# Designing a Minibinder Against an RsuA/RluA-like Pseudouridine Synthase Domain

The target is a pseudouridine synthase RsuA/RluA-like domain-containing protein from Alphaproteobacteria; enzymes of this family convert uridine in RNA to pseudouridine. The binder is a 74-residue minibinder.

Target sequence: MNRKKMAVVEQGGKHAVTHYQTQTAYWSAQGTPIAAKIICQLETGRTHQVRVHMAHKGTALIGDPLYARAARLPSKTPQALAHAVSGLGRQALHAAELGFIHPITGEFLKFSSALPYDLKHLEDLLERHGQT

Starting binder sequence: GKPIKFDLDDEEGLVEAILKVFPNISKEEAKQALAKAKETLMLGIAFVANTDELSPADKKKFLDALEKLDKEQQ

Folding the sequences together gives this model.
Amino acid sequence: MNRKKMAVVEQGGKHAVTHYQTQTAYWSAQGTPIAAKIICQLETGRTHQVRVHMAHKGTALIGDPLYARAARLPSKTPQALAHAVSGLGRQALHAAELGFIHPITGEFLKFSSALPYDLKHLEDLLERHGQT
Amino acid sequence: GKPIKFDLDDEEGLVEAILKVFPNISKEEAKQALAKAKETLMLGIAFVANTDELSPADKKKFLDALEKLDKEQQ
């Protein structure tokens, strides 16, 4: 089964592709959308690619100062969650896995990186205050 | 663990993370490895939201898009 594709930009005869899959959607008690957690797999690595693609599809990254200027949570959002979003100070985007071919030995190498404190805190608050 | 910021838009940070794991390769080799990773495997976690200017129709569009993405993975 293939993931969904999103092709947004062609630059110099090349296109940028981000595959994405919604893992979790978070809703207010009133059924209003709060946020979603999305897993992205890149085929290309263009500047700001994921940020641009997510904004283009109408779901800009939380905290993104360039592409999500007006992306705010609903006014009835719990205060702790609203505070975590307003205090993030950067786009809510993290490289969770990186795999490459070793340039000398040719072996495939994979690195994993857990969510940093700020995004883990955001996730915990979404899990606590968001209905799924 | 290692509190490395794996920011997809921070190429210098990613190169430094590679050099930390493989301290005996050159910076140029690390850059080449990163370029290969973008073509091989790079997974991100993103948290997204609606804009607060979205109409009820855009709210529904958001819900429809999320549902379609979940259904299309089958």

Every structure and every outcome below is computed; no binding has been measured in the laboratory.

## The site

The target presents two strands, roughly residues 34–42 and 92–102, with an apolar patch around Leu98, Phe100, Leu109 and Phe111 nearby. In the starting design, the binder's strand (residues 42–49) forms backbone hydrogen bonds with both target strands. Its side chains Ile45, Phe47 and Val48 pack on mostly apolar target residues. Binder helices 1 and 2 cover Phe100 and Phe111, while helix 3 lies near target Pro33 and Thr59.

Each trial mutates the best design so far, called the reference.

## Trial 1: Val21→Ala, Glu39→Lys, Leu41→Phe, Phe62→Glu

In the starting design, binder Val21 packs on target Phe111, and Leu41 packs on target Gly99 and Lys110 while its backbone bonds to Gly99. Phe62 rests on target Pro33 and Thr59; Glu39 only grazes target Glu43. All four residues are mutated together.

With these mutations introduced, the predicted affinity of the binder for the target holds about steady, and the reference is unchanged. Ala21 still meets Phe111. Phe41 keeps Gly99 and exchanges Lys110 for Glu97, while Glu62 loses its steady contacts. A charged side chain is probably a poor substitute for Phe62's apolar packing, but any cost appears to be offset elsewhere.

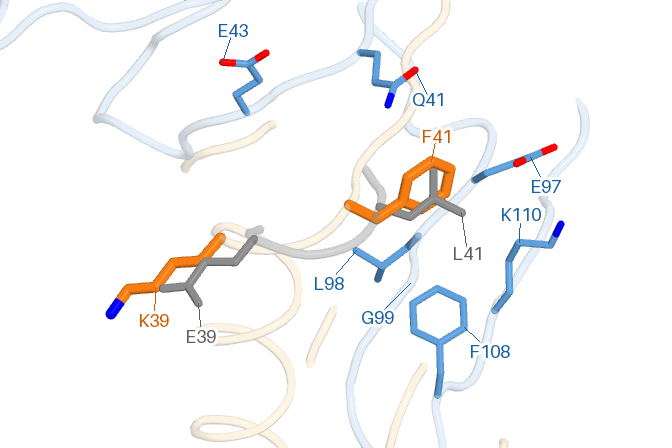
Leu41→Phe and Glu39→Lys beside target residues Gln41, Glu43, Glu97, Gly99 and Lys110, with old side chains gray, new ones orange and target residues blue. Throughout, dashed lines are the polar contacts of just the one model drawn; the text goes by what most predictions agree on, which may be fewer bonds.

## Trial 2: Lys38→Ser, Gly44→Leu

Lys38, on binder helix 2, packs on target Gly45. Gly44, in the binder strand, offers only its backbone, which bonds to target Cys40. The trial shortens the first side chain and gives the second a bulky apolar one.

Following Lys38→Ser and Gly44→Leu, the modelled binder–target complex shows severely impaired binding, so the reference stays. The variant has no reliably predicted placement, and its new contacts cannot be read. Leucine may be too bulky for a position that held no side chain, but the two mutations are not separated.

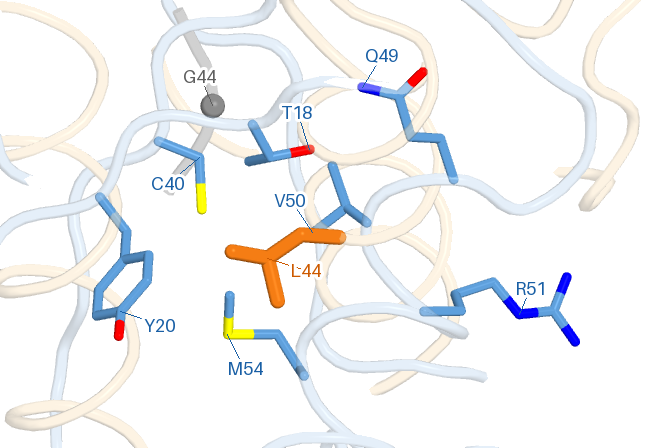
Gly44→Leu, laid onto the earlier design's pose, near target residues Cys40, Val50, Arg51 and Met54.

## Trial 3: Lys59→Met, Leu66→Tyr, Asp70→Glu

These mutations fall in and after binder helix 3. Leu66 packs on target Thr22 and Ala36. Lys59 has a marginal contact with target Pro33, and Asp70 has similarly weak ones with Lys4 and Thr22.

In silico, the triple mutant's affinity declines relative to the running best, which remains the reference. Met59 now packs on target His56, Tyr66 on Arg46, Thr47 and Val52, and Glu70 forms a salt bridge with Arg46. Meanwhile, binder Asp7 loses its hydrogen bond to Gln91, Asp9 loses one to the backbone of His48, and Phe62 leaves Pro33. The new salt bridge apparently does not repay these losses.

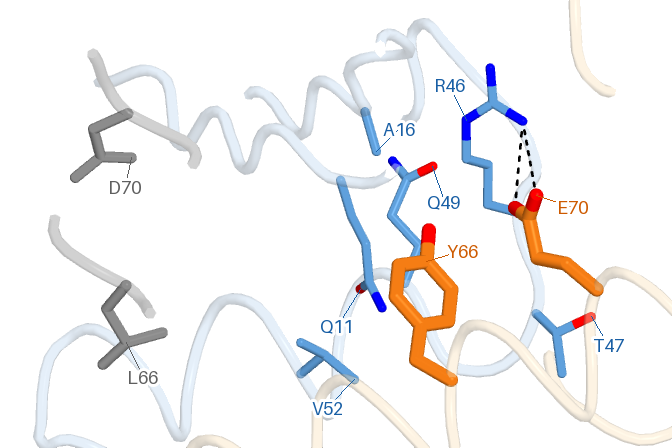
Leu66→Tyr and Asp70→Glu, with the old binder laid onto the new pose, near target residues Arg46, Thr47 and Val52.

## Trial 4: Leu43→His, Ile45→Ser, Phe47→Asn

All three residues lie in the binder strand. Leu43 packs on target Gln41 and Glu97, Ile45 on Lys37, Ala96 and Leu115, and Phe47 on Lys37, Ala92, Leu115, Leu122, Glu123 and Leu126. Each is replaced by a more polar residue.

With the three mutations introduced, the predicted affinity of the binder for the target falls, and the reference is kept. The strand's backbone hydrogen bonds at these positions survive, but the side-chain packing disappears. Small polar groups probably cannot replace the apolar contacts of Ile45 and Phe47, although the trial does not divide the loss among the three positions.

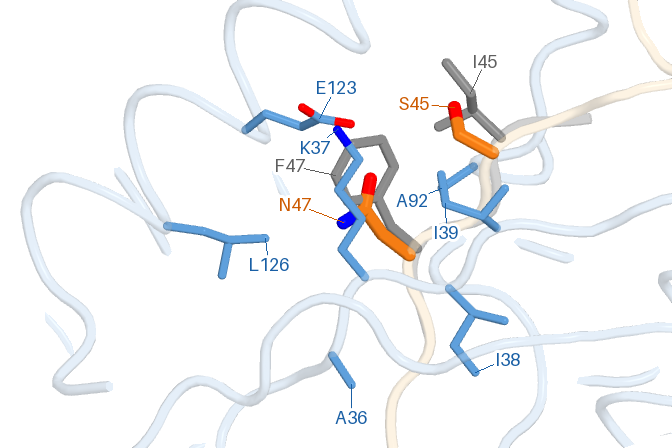
Phe47→Asn and Ile45→Ser near target residues Lys37, Ala92, Glu123 and Leu126.

## Trial 5: Pro3→Val, Gly44→Glu, Glu53→Asp, Glu67→Pro

Gly44 again contributes only its backbone bond to target Cys40. Pro3, Glu53 and Glu67, all in binder loops, have no steady contact with the target.

Following this set of mutations, the modelled binder–target complex shows improved binding, and the variant becomes the new reference. Glu44 keeps the bond to Cys40 and packs on target Leu93 and His94. Asp53 forms a salt bridge with Arg72, a pairing of opposite charges that plausibly helps. The binder also shifts: Ile4 gains Leu109 and Phe111, while Leu8 leaves Leu42 and Leu93. The gain belongs to the set, not to any one mutation.

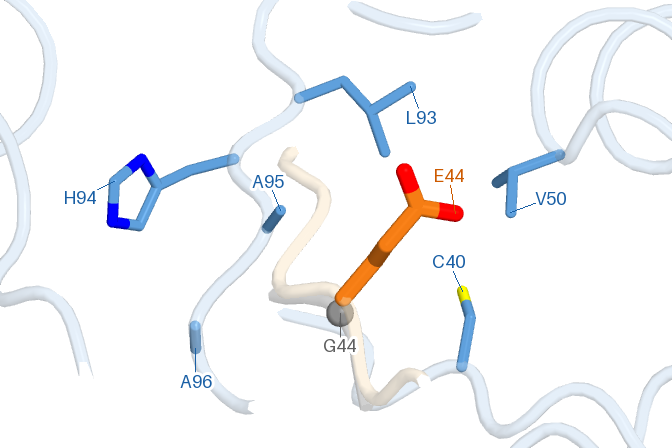
Gly44→Glu near target residues Cys40, Leu93 and His94.

## Trial 6: Leu43→Gln, Glu44→Gly

In the new reference, Leu43 packs on target Ile39 and Glu97, and its backbone bonds to Ala96 and Glu97. Its neighbor Glu44 packs on Leu93 and His94. The trial makes position 43 polar and returns position 44 to glycine.

In silico, the double mutant's affinity declines relative to the running best, so the reference stands. Gln43 keeps Ile39 and the backbone bonds but no longer packs on Glu97. Gly44 keeps only its bond to Cys40. Binder Leu41 also loses its packing on Gly99 and Ile101. Removing the Glu44 side chain is a plausible cause, but this pair alone cannot establish it.

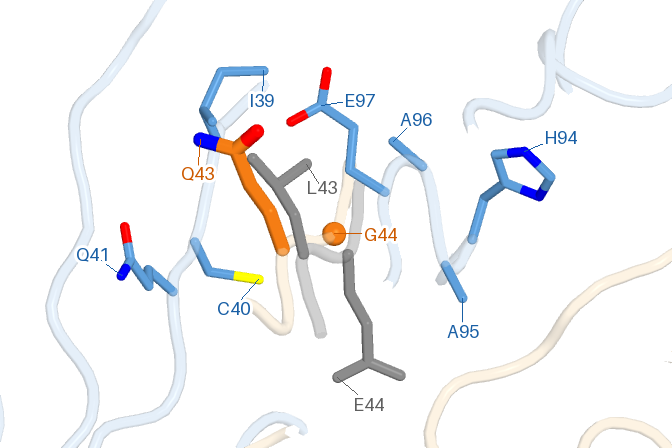
Leu43→Gln and Glu44→Gly near target residues Ile39, Cys40, His94, Ala96 and Glu97.

## Trial 7: Ile4→Leu, Ala49→Lys

Ile4, in the binder's first loop, packs on target Leu109 and Phe111 and shares a backbone bond with Ser112. Ala49, at the end of the strand, packs on Ile62 and bonds through its backbone to Ala60.

With Ile4→Leu and Ala49→Lys introduced, the predicted affinity of the binder for the target rises, and the double mutant becomes the reference. Leu4 keeps its earlier contacts and adds a backbone bond to Lys110. Lys49 keeps Ile62 and also packs on Ala71. Lysine's longer side chain likely accounts for that extra reach, though the two mutations share the credit.

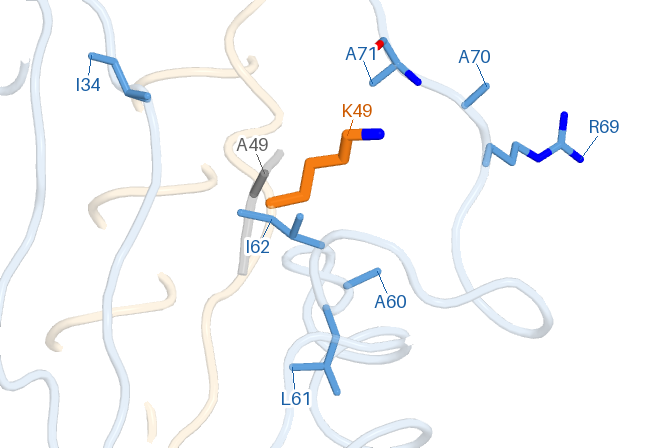
Ala49→Lys near target residues Ala60, Ile62 and Ala71.

## Trial 8: Lys38→Glu, Met42→Leu, Asp52→Gly, Lys61→Arg

Lys38 now packs on target Leu98, and Met42 on Ala95 and Leu98. Asp52 and Lys61 have no steady contact with the target.

Following these four mutations, the modelled binder–target complex shows severely impaired binding, and the reference is retained. Glu38 loses Leu98; Leu42 keeps it but gives up Ala95. Gly52 and Arg61 remain without contacts. The binder shifts, costing Val3 its packing on Lys110 and Leu4 its packing on Leu109. Leucine is as apolar as methionine, so polarity does not explain the change at position 42.

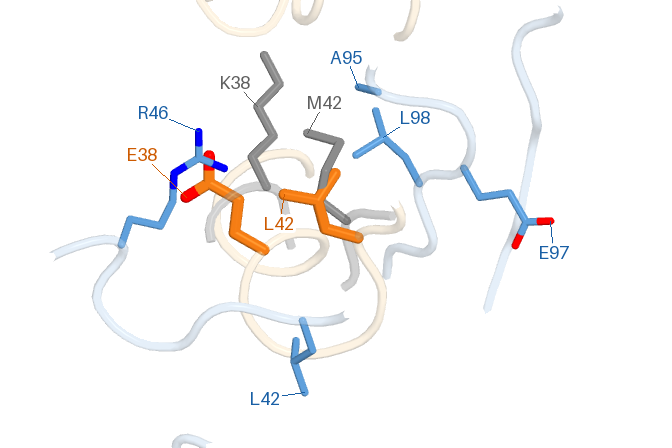
Met42→Leu and Lys38→Glu near target residues Ala95 and Leu98.

## Trial 9: Phe22→Tyr, Ala30→Val, Leu66→Ser

Phe22, just after binder helix 1, packs on target Phe100, His102, Glu107 and Leu109. Ala30 has only a faint contact with Phe100, and Leu66 no longer has a steady one.

In silico, the triple mutant's affinity is on par with the running best, and the reference does not change. Tyr22 packs on Leu109 and Phe111, while Val30 and Ser66 make no steady contact. Tyrosine retains an aromatic ring, which may help position 22 accept the change even as the binder shifts.

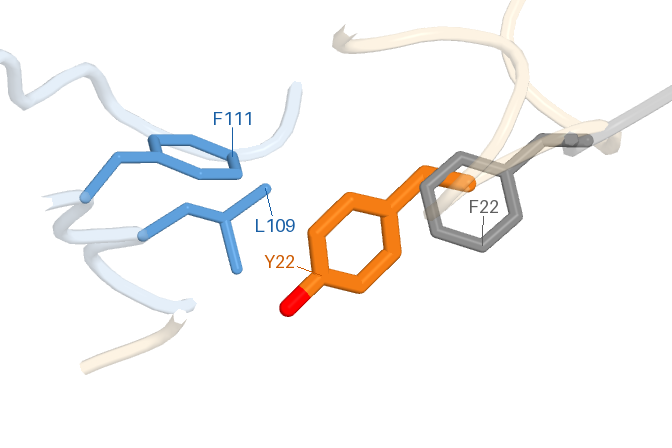
Phe22→Tyr, with the old binder laid onto the new pose, near target residues Leu109 and Phe111.

## Trial 10: Phe6→Gln, Leu43→Gln, Leu66→Met

Phe6 packs on target Phe111 and bonds through its backbone to Ser112. Leu43 packs on Ile39, Gln41 and Glu97. Leu66 has no steady contact.

With these three mutations introduced, the predicted affinity of the binder for the target rises, and the variant becomes the reference. Gln6 preserves both of its predecessor's contacts. Gln43 keeps Glu97 and the backbone bonds but leaves Ile39 and Gln41; Met66 touches nothing steadily. Elsewhere, Leu8 gains Ala96 and Leu14 gains Leu98. A polar side chain is plausibly at ease beside Glu97. Leu43→Gln also appears in Trial 6, but there it accompanies the loss of Glu44.

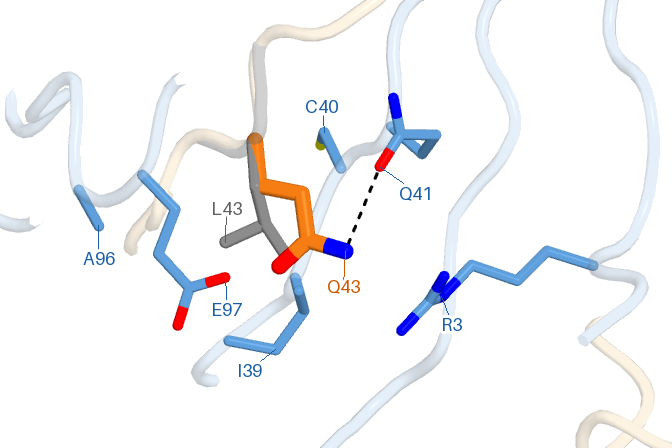
Leu43→Gln near target residues Ile39, Gln41, Ala96 and Glu97.

## Trial 11: Val3→Glu, Met42→Asn, Gln43→Gly, Glu72→Leu

Val3 packs on target Lys110. Met42 packs on Leu42, Ala95 and Leu98, and Gln43 on Glu97. Glu72, near the binder's C-terminus, has no steady contact.

Following these mutations, the modelled binder–target complex shows severely impaired binding, so the reference stays. Glu3 moves to Pro116 and the backbone of Tyr117. Asn42 bonds to the backbone of Gly99 but keeps only Leu98 of its former packing. Gly43 retains only backbone bonds, and Leu72 gains nothing. The reduced apolar packing at position 42 may contribute to the loss.

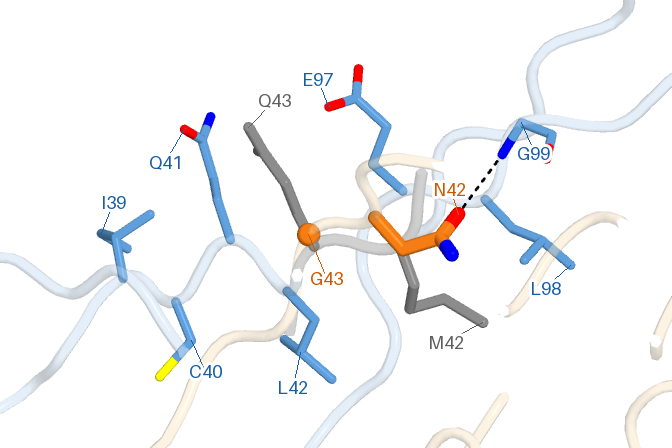
Met42→Asn and Gln43→Gly near target residues Leu42, Glu97, Leu98 and Gly99.

## Trial 12: Leu54→Tyr, Pro67→Asp, Gln73→Asn

These mutations lie at the edge of the interface. Leu54 and Pro67 have no steady contact with the target, and Gln73 is only marginally near Lys5.

In silico, the triple mutant's affinity declines sharply relative to the running best, and the reference is kept. No dependable arrangement of the complex is predicted, so the new contacts are unknown. The old contacts do not explain the size of the loss.

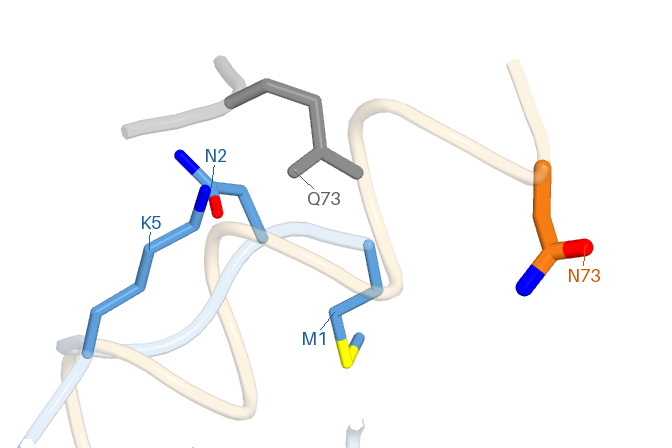
Gln73→Asn, laid onto the earlier design's pose, near target residues Met1, Asn2 and Lys5.

## Trial 13: Leu14→Tyr, Thr40→Val, Glu44→Asp, Lys59→Gln

Leu14, on binder helix 1, packs on target Leu98 and Phe111. Glu44 packs on Leu93 and His94. Thr40 is marginally near Gln41, Leu42 and Glu43, and Lys59 has no steady contact.

With the four mutations introduced, the predicted affinity of the binder for the target falls steeply, leaving the reference in place. Tyr14 keeps Leu98, gains Ala95 and loses Phe111. Val40 packs on Phe108, Asp44 keeps all of Glu44's contacts, and Gln59 finds only a faint one with Met1. The binder shifts, and Val3 and Leu4 lose packing on Lys110 and Leu109. Tyrosine's larger size at position 14 may contribute to this shift.

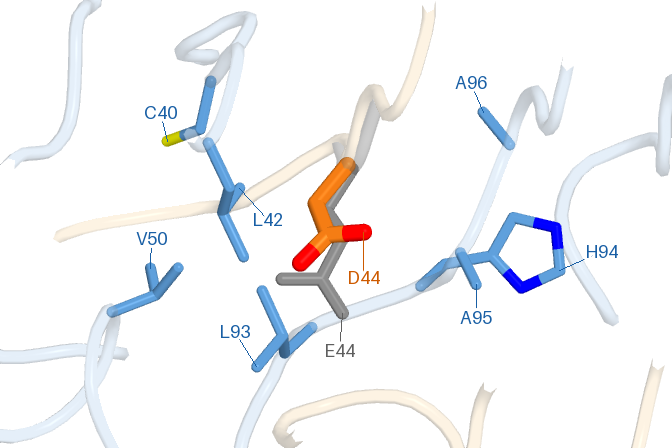
Glu44→Asp near target residues Cys40, Leu93 and His94.

## Trial 14: Leu34→Tyr, Gln43→Asn, Lys49→Thr, Glu72→Leu

Leu34, on binder helix 2, is marginally near target Leu98 and Phe100. Gln43 packs on Glu97. Lys49 packs on Ile62 and Ala71, and its side chain bonds to the backbone of Ala71. Glu72 has no steady contact.

Following this set, the modelled binder–target complex shows severely impaired binding, and the reference remains. Tyr34 packs on Leu98, while binder Leu14 and Lys38 lose that same residue. Asn43 hydrogen-bonds to Glu97. Thr49 keeps its packing but bonds to the backbone of Ile34 instead of Ala71; Leu72 adds nothing. The bulkier Tyr34 may crowd its neighbors away from Leu98.

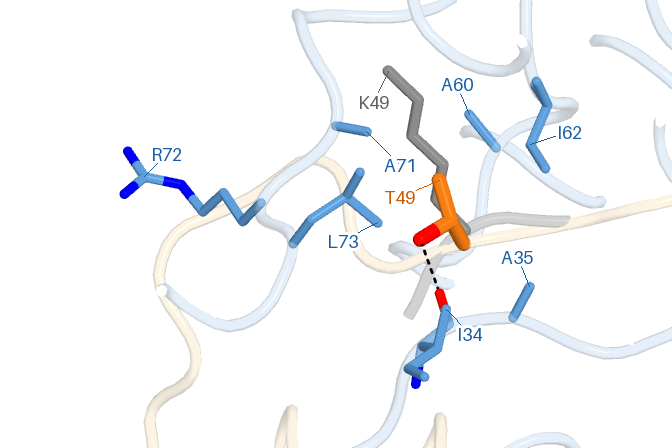
Lys49→Thr near target residues Ile34, Ala60, Ile62 and Ala71.

## Trial 15: Leu41→Phe, Gln74→Asn

Leu41 packs on target Gly99 and Ile101 and shares a backbone bond with Gly99. Gln74, the last binder residue, has no steady contact.

In silico, the double mutant's affinity declines sharply relative to the running best, so the reference is unchanged. Phe41 touches Gln41, Glu97, Gly99, Phe108 and Lys110, but loses Ile101; Asn74 is only faintly near Met1. The binder shifts, and Val3 and Leu4 lose packing on Lys110 and Leu109. The larger ring may fit only at the expense of these contacts. In Trial 1, the same change at position 41 belongs to a set with no clear net effect.

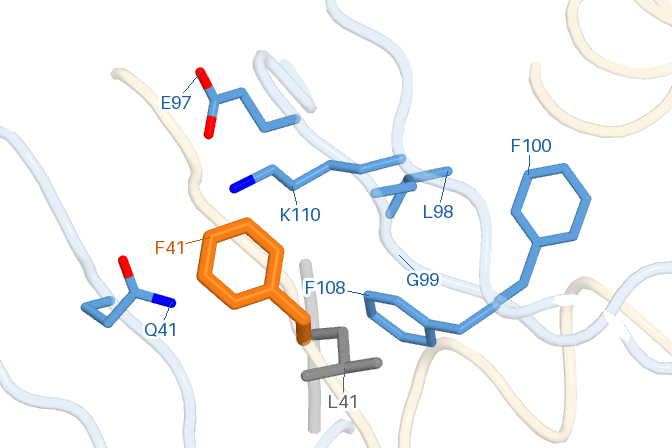
Leu41→Phe near target residues Gln41, Glu97, Gly99, Phe108 and Lys110.

## Trial 16: Leu4→Asn, Phe22→Leu, Leu41→Met, Met66→Gly

Leu4 packs on target Leu109 and Phe111, Phe22 on Phe100, His102, Glu107 and Leu109, and Leu41 on Gly99 and Ile101. Met66 has no steady contact.

With these mutations introduced, the predicted affinity of the binder for the target falls steeply, and the reference holds. Asn4 bonds to the backbone of Lys110 but loses Leu109. Leu22 keeps its predecessor's contacts, Met41 adds Phe100, and Gly66 remains without contacts. Polar asparagine is probably less suited than leucine to the patch at Leu109, though the other changes may matter too.

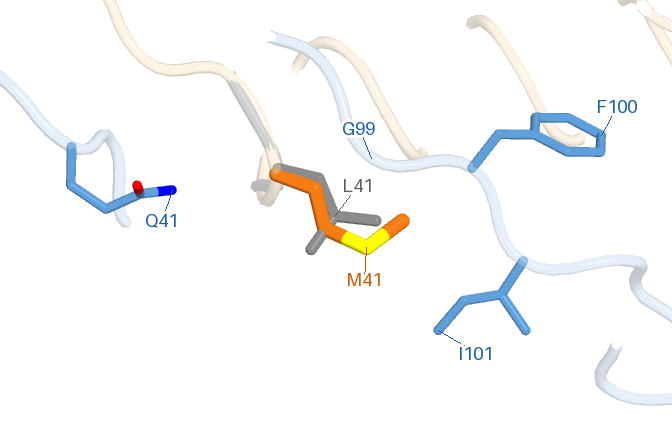
Leu41→Met near target residues Gly99, Phe100 and Ile101.

## Trial 17: Leu4→Phe, Leu14→Met, Met66→Leu, Lys71→Pro

Leu4 packs on target Leu109 and Phe111, and Leu14 on Leu98 and Phe111. Met66 and Lys71 have no steady contact.

Following these mutations, the modelled binder–target complex shows severely impaired binding, and the reference is retained. The variant's position on the target is not predicted reliably, so no new contacts can be described. The substitutions at positions 4 and 14 remain apolar, so a simple loss of greasiness does not explain the result.

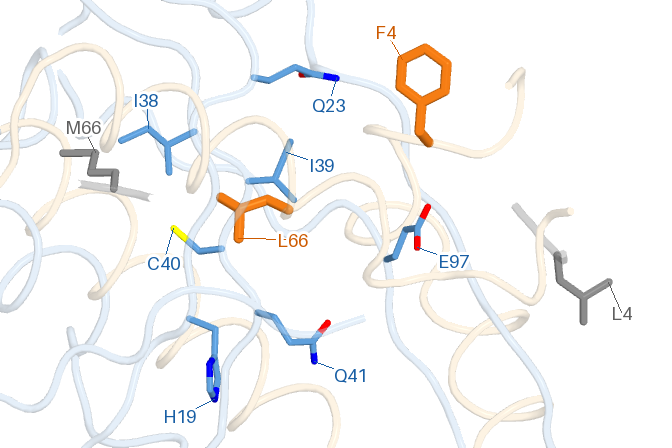
Leu4→Phe and Met66→Leu, laid onto the earlier design's pose, near target residues Ile38, Ile39, Cys40 and Gln41.

## Trial 18: Glu44→Pro, Leu69→Pro

Glu44 packs on target Leu93 and His94 and bonds through its backbone to Cys40. Leu69, in the binder's C-terminal loop, has no steady contact.

In silico, the double mutant's affinity declines sharply relative to the running best, which stays the reference. Pro44 keeps the bond to Cys40 but packs on Cys40 and Leu42 instead of Leu93 and His94; Pro69 touches nothing steadily. The binder shifts, and Val3 and Leu4 again lose packing on Lys110 and Leu109. Proline lacks glutamate's long, charged side chain, which may explain the lost contacts at position 44.

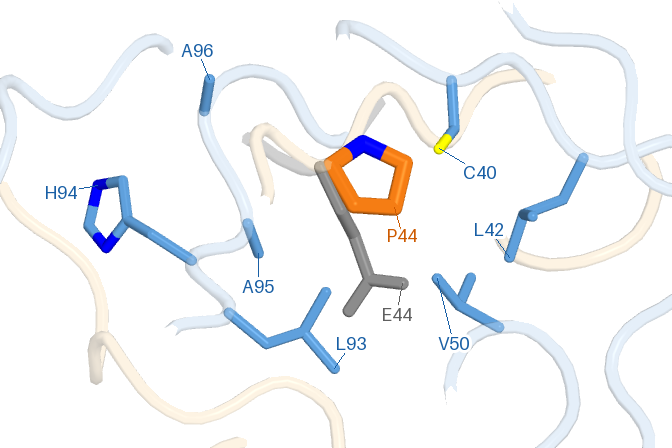
Glu44→Pro near target residues Cys40, Leu42, Leu93 and His94.

## The best design

The overall best is the variant from Trial 10. It carries the mutations of Trials 5, 7 and 10, and its predicted affinity is far better than that of the starting design.

Final binder sequence: GKVLKQDLDDEEGLVEAILKVFPNISKEEAKQALAKAKETLMQEIAFVKNTDDLSPADKKKFLDAMPKLDKEQQ

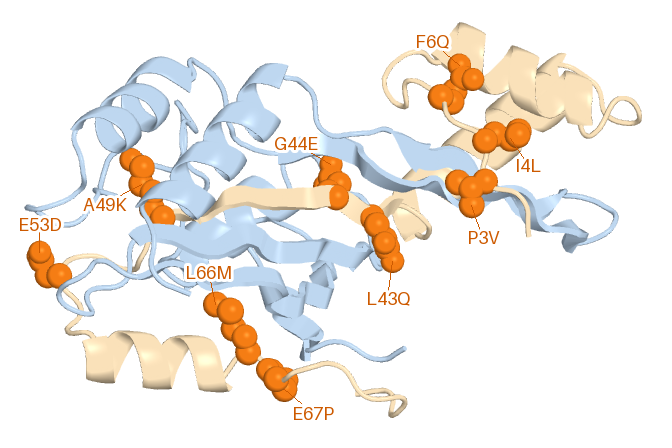
The whole final complex, with the target pale blue, the binder pale orange and the side chains that differ from the start shown as orange spheres.

## What this target wants from a binder

The predictions favor a binder strand that bonds through its backbone to both target strands. Within it, positions 45 and 47 should stay large and apolar, as isoleucine and phenylalanine are here. Backbone bonds alone do not preserve predicted affinity when both lose their packing.

Glutamate is the favored choice at position 44, beside target Leu93 and His94. Every set that replaces it fares worse, although other mutations always accompany the change. Position 43 can be polar: glutamine belongs to the best design, while glycine and asparagine appear only in losing sets. Lysine suits position 49, where it reaches Ala71.

Around Leu98, Phe100, Leu109 and Phe111, the predictions favor apolar side chains: leucine at positions 4 and 14, and an aromatic residue at 22. Leucine remains the safest choice at position 41, and methionine at 42. Lysine is best kept at 38, since serine and glutamate both occur in sets that fare far worse.

Avoid polar replacements in the apolar patch, and do not assume that a larger side chain is better because it touches more. Treat contact-free positions with caution too, since Trial 12 shows a large predicted loss that the contacts do not explain. Most mutations were tried in groups, so these preferences are well-founded starting points, not settled rules.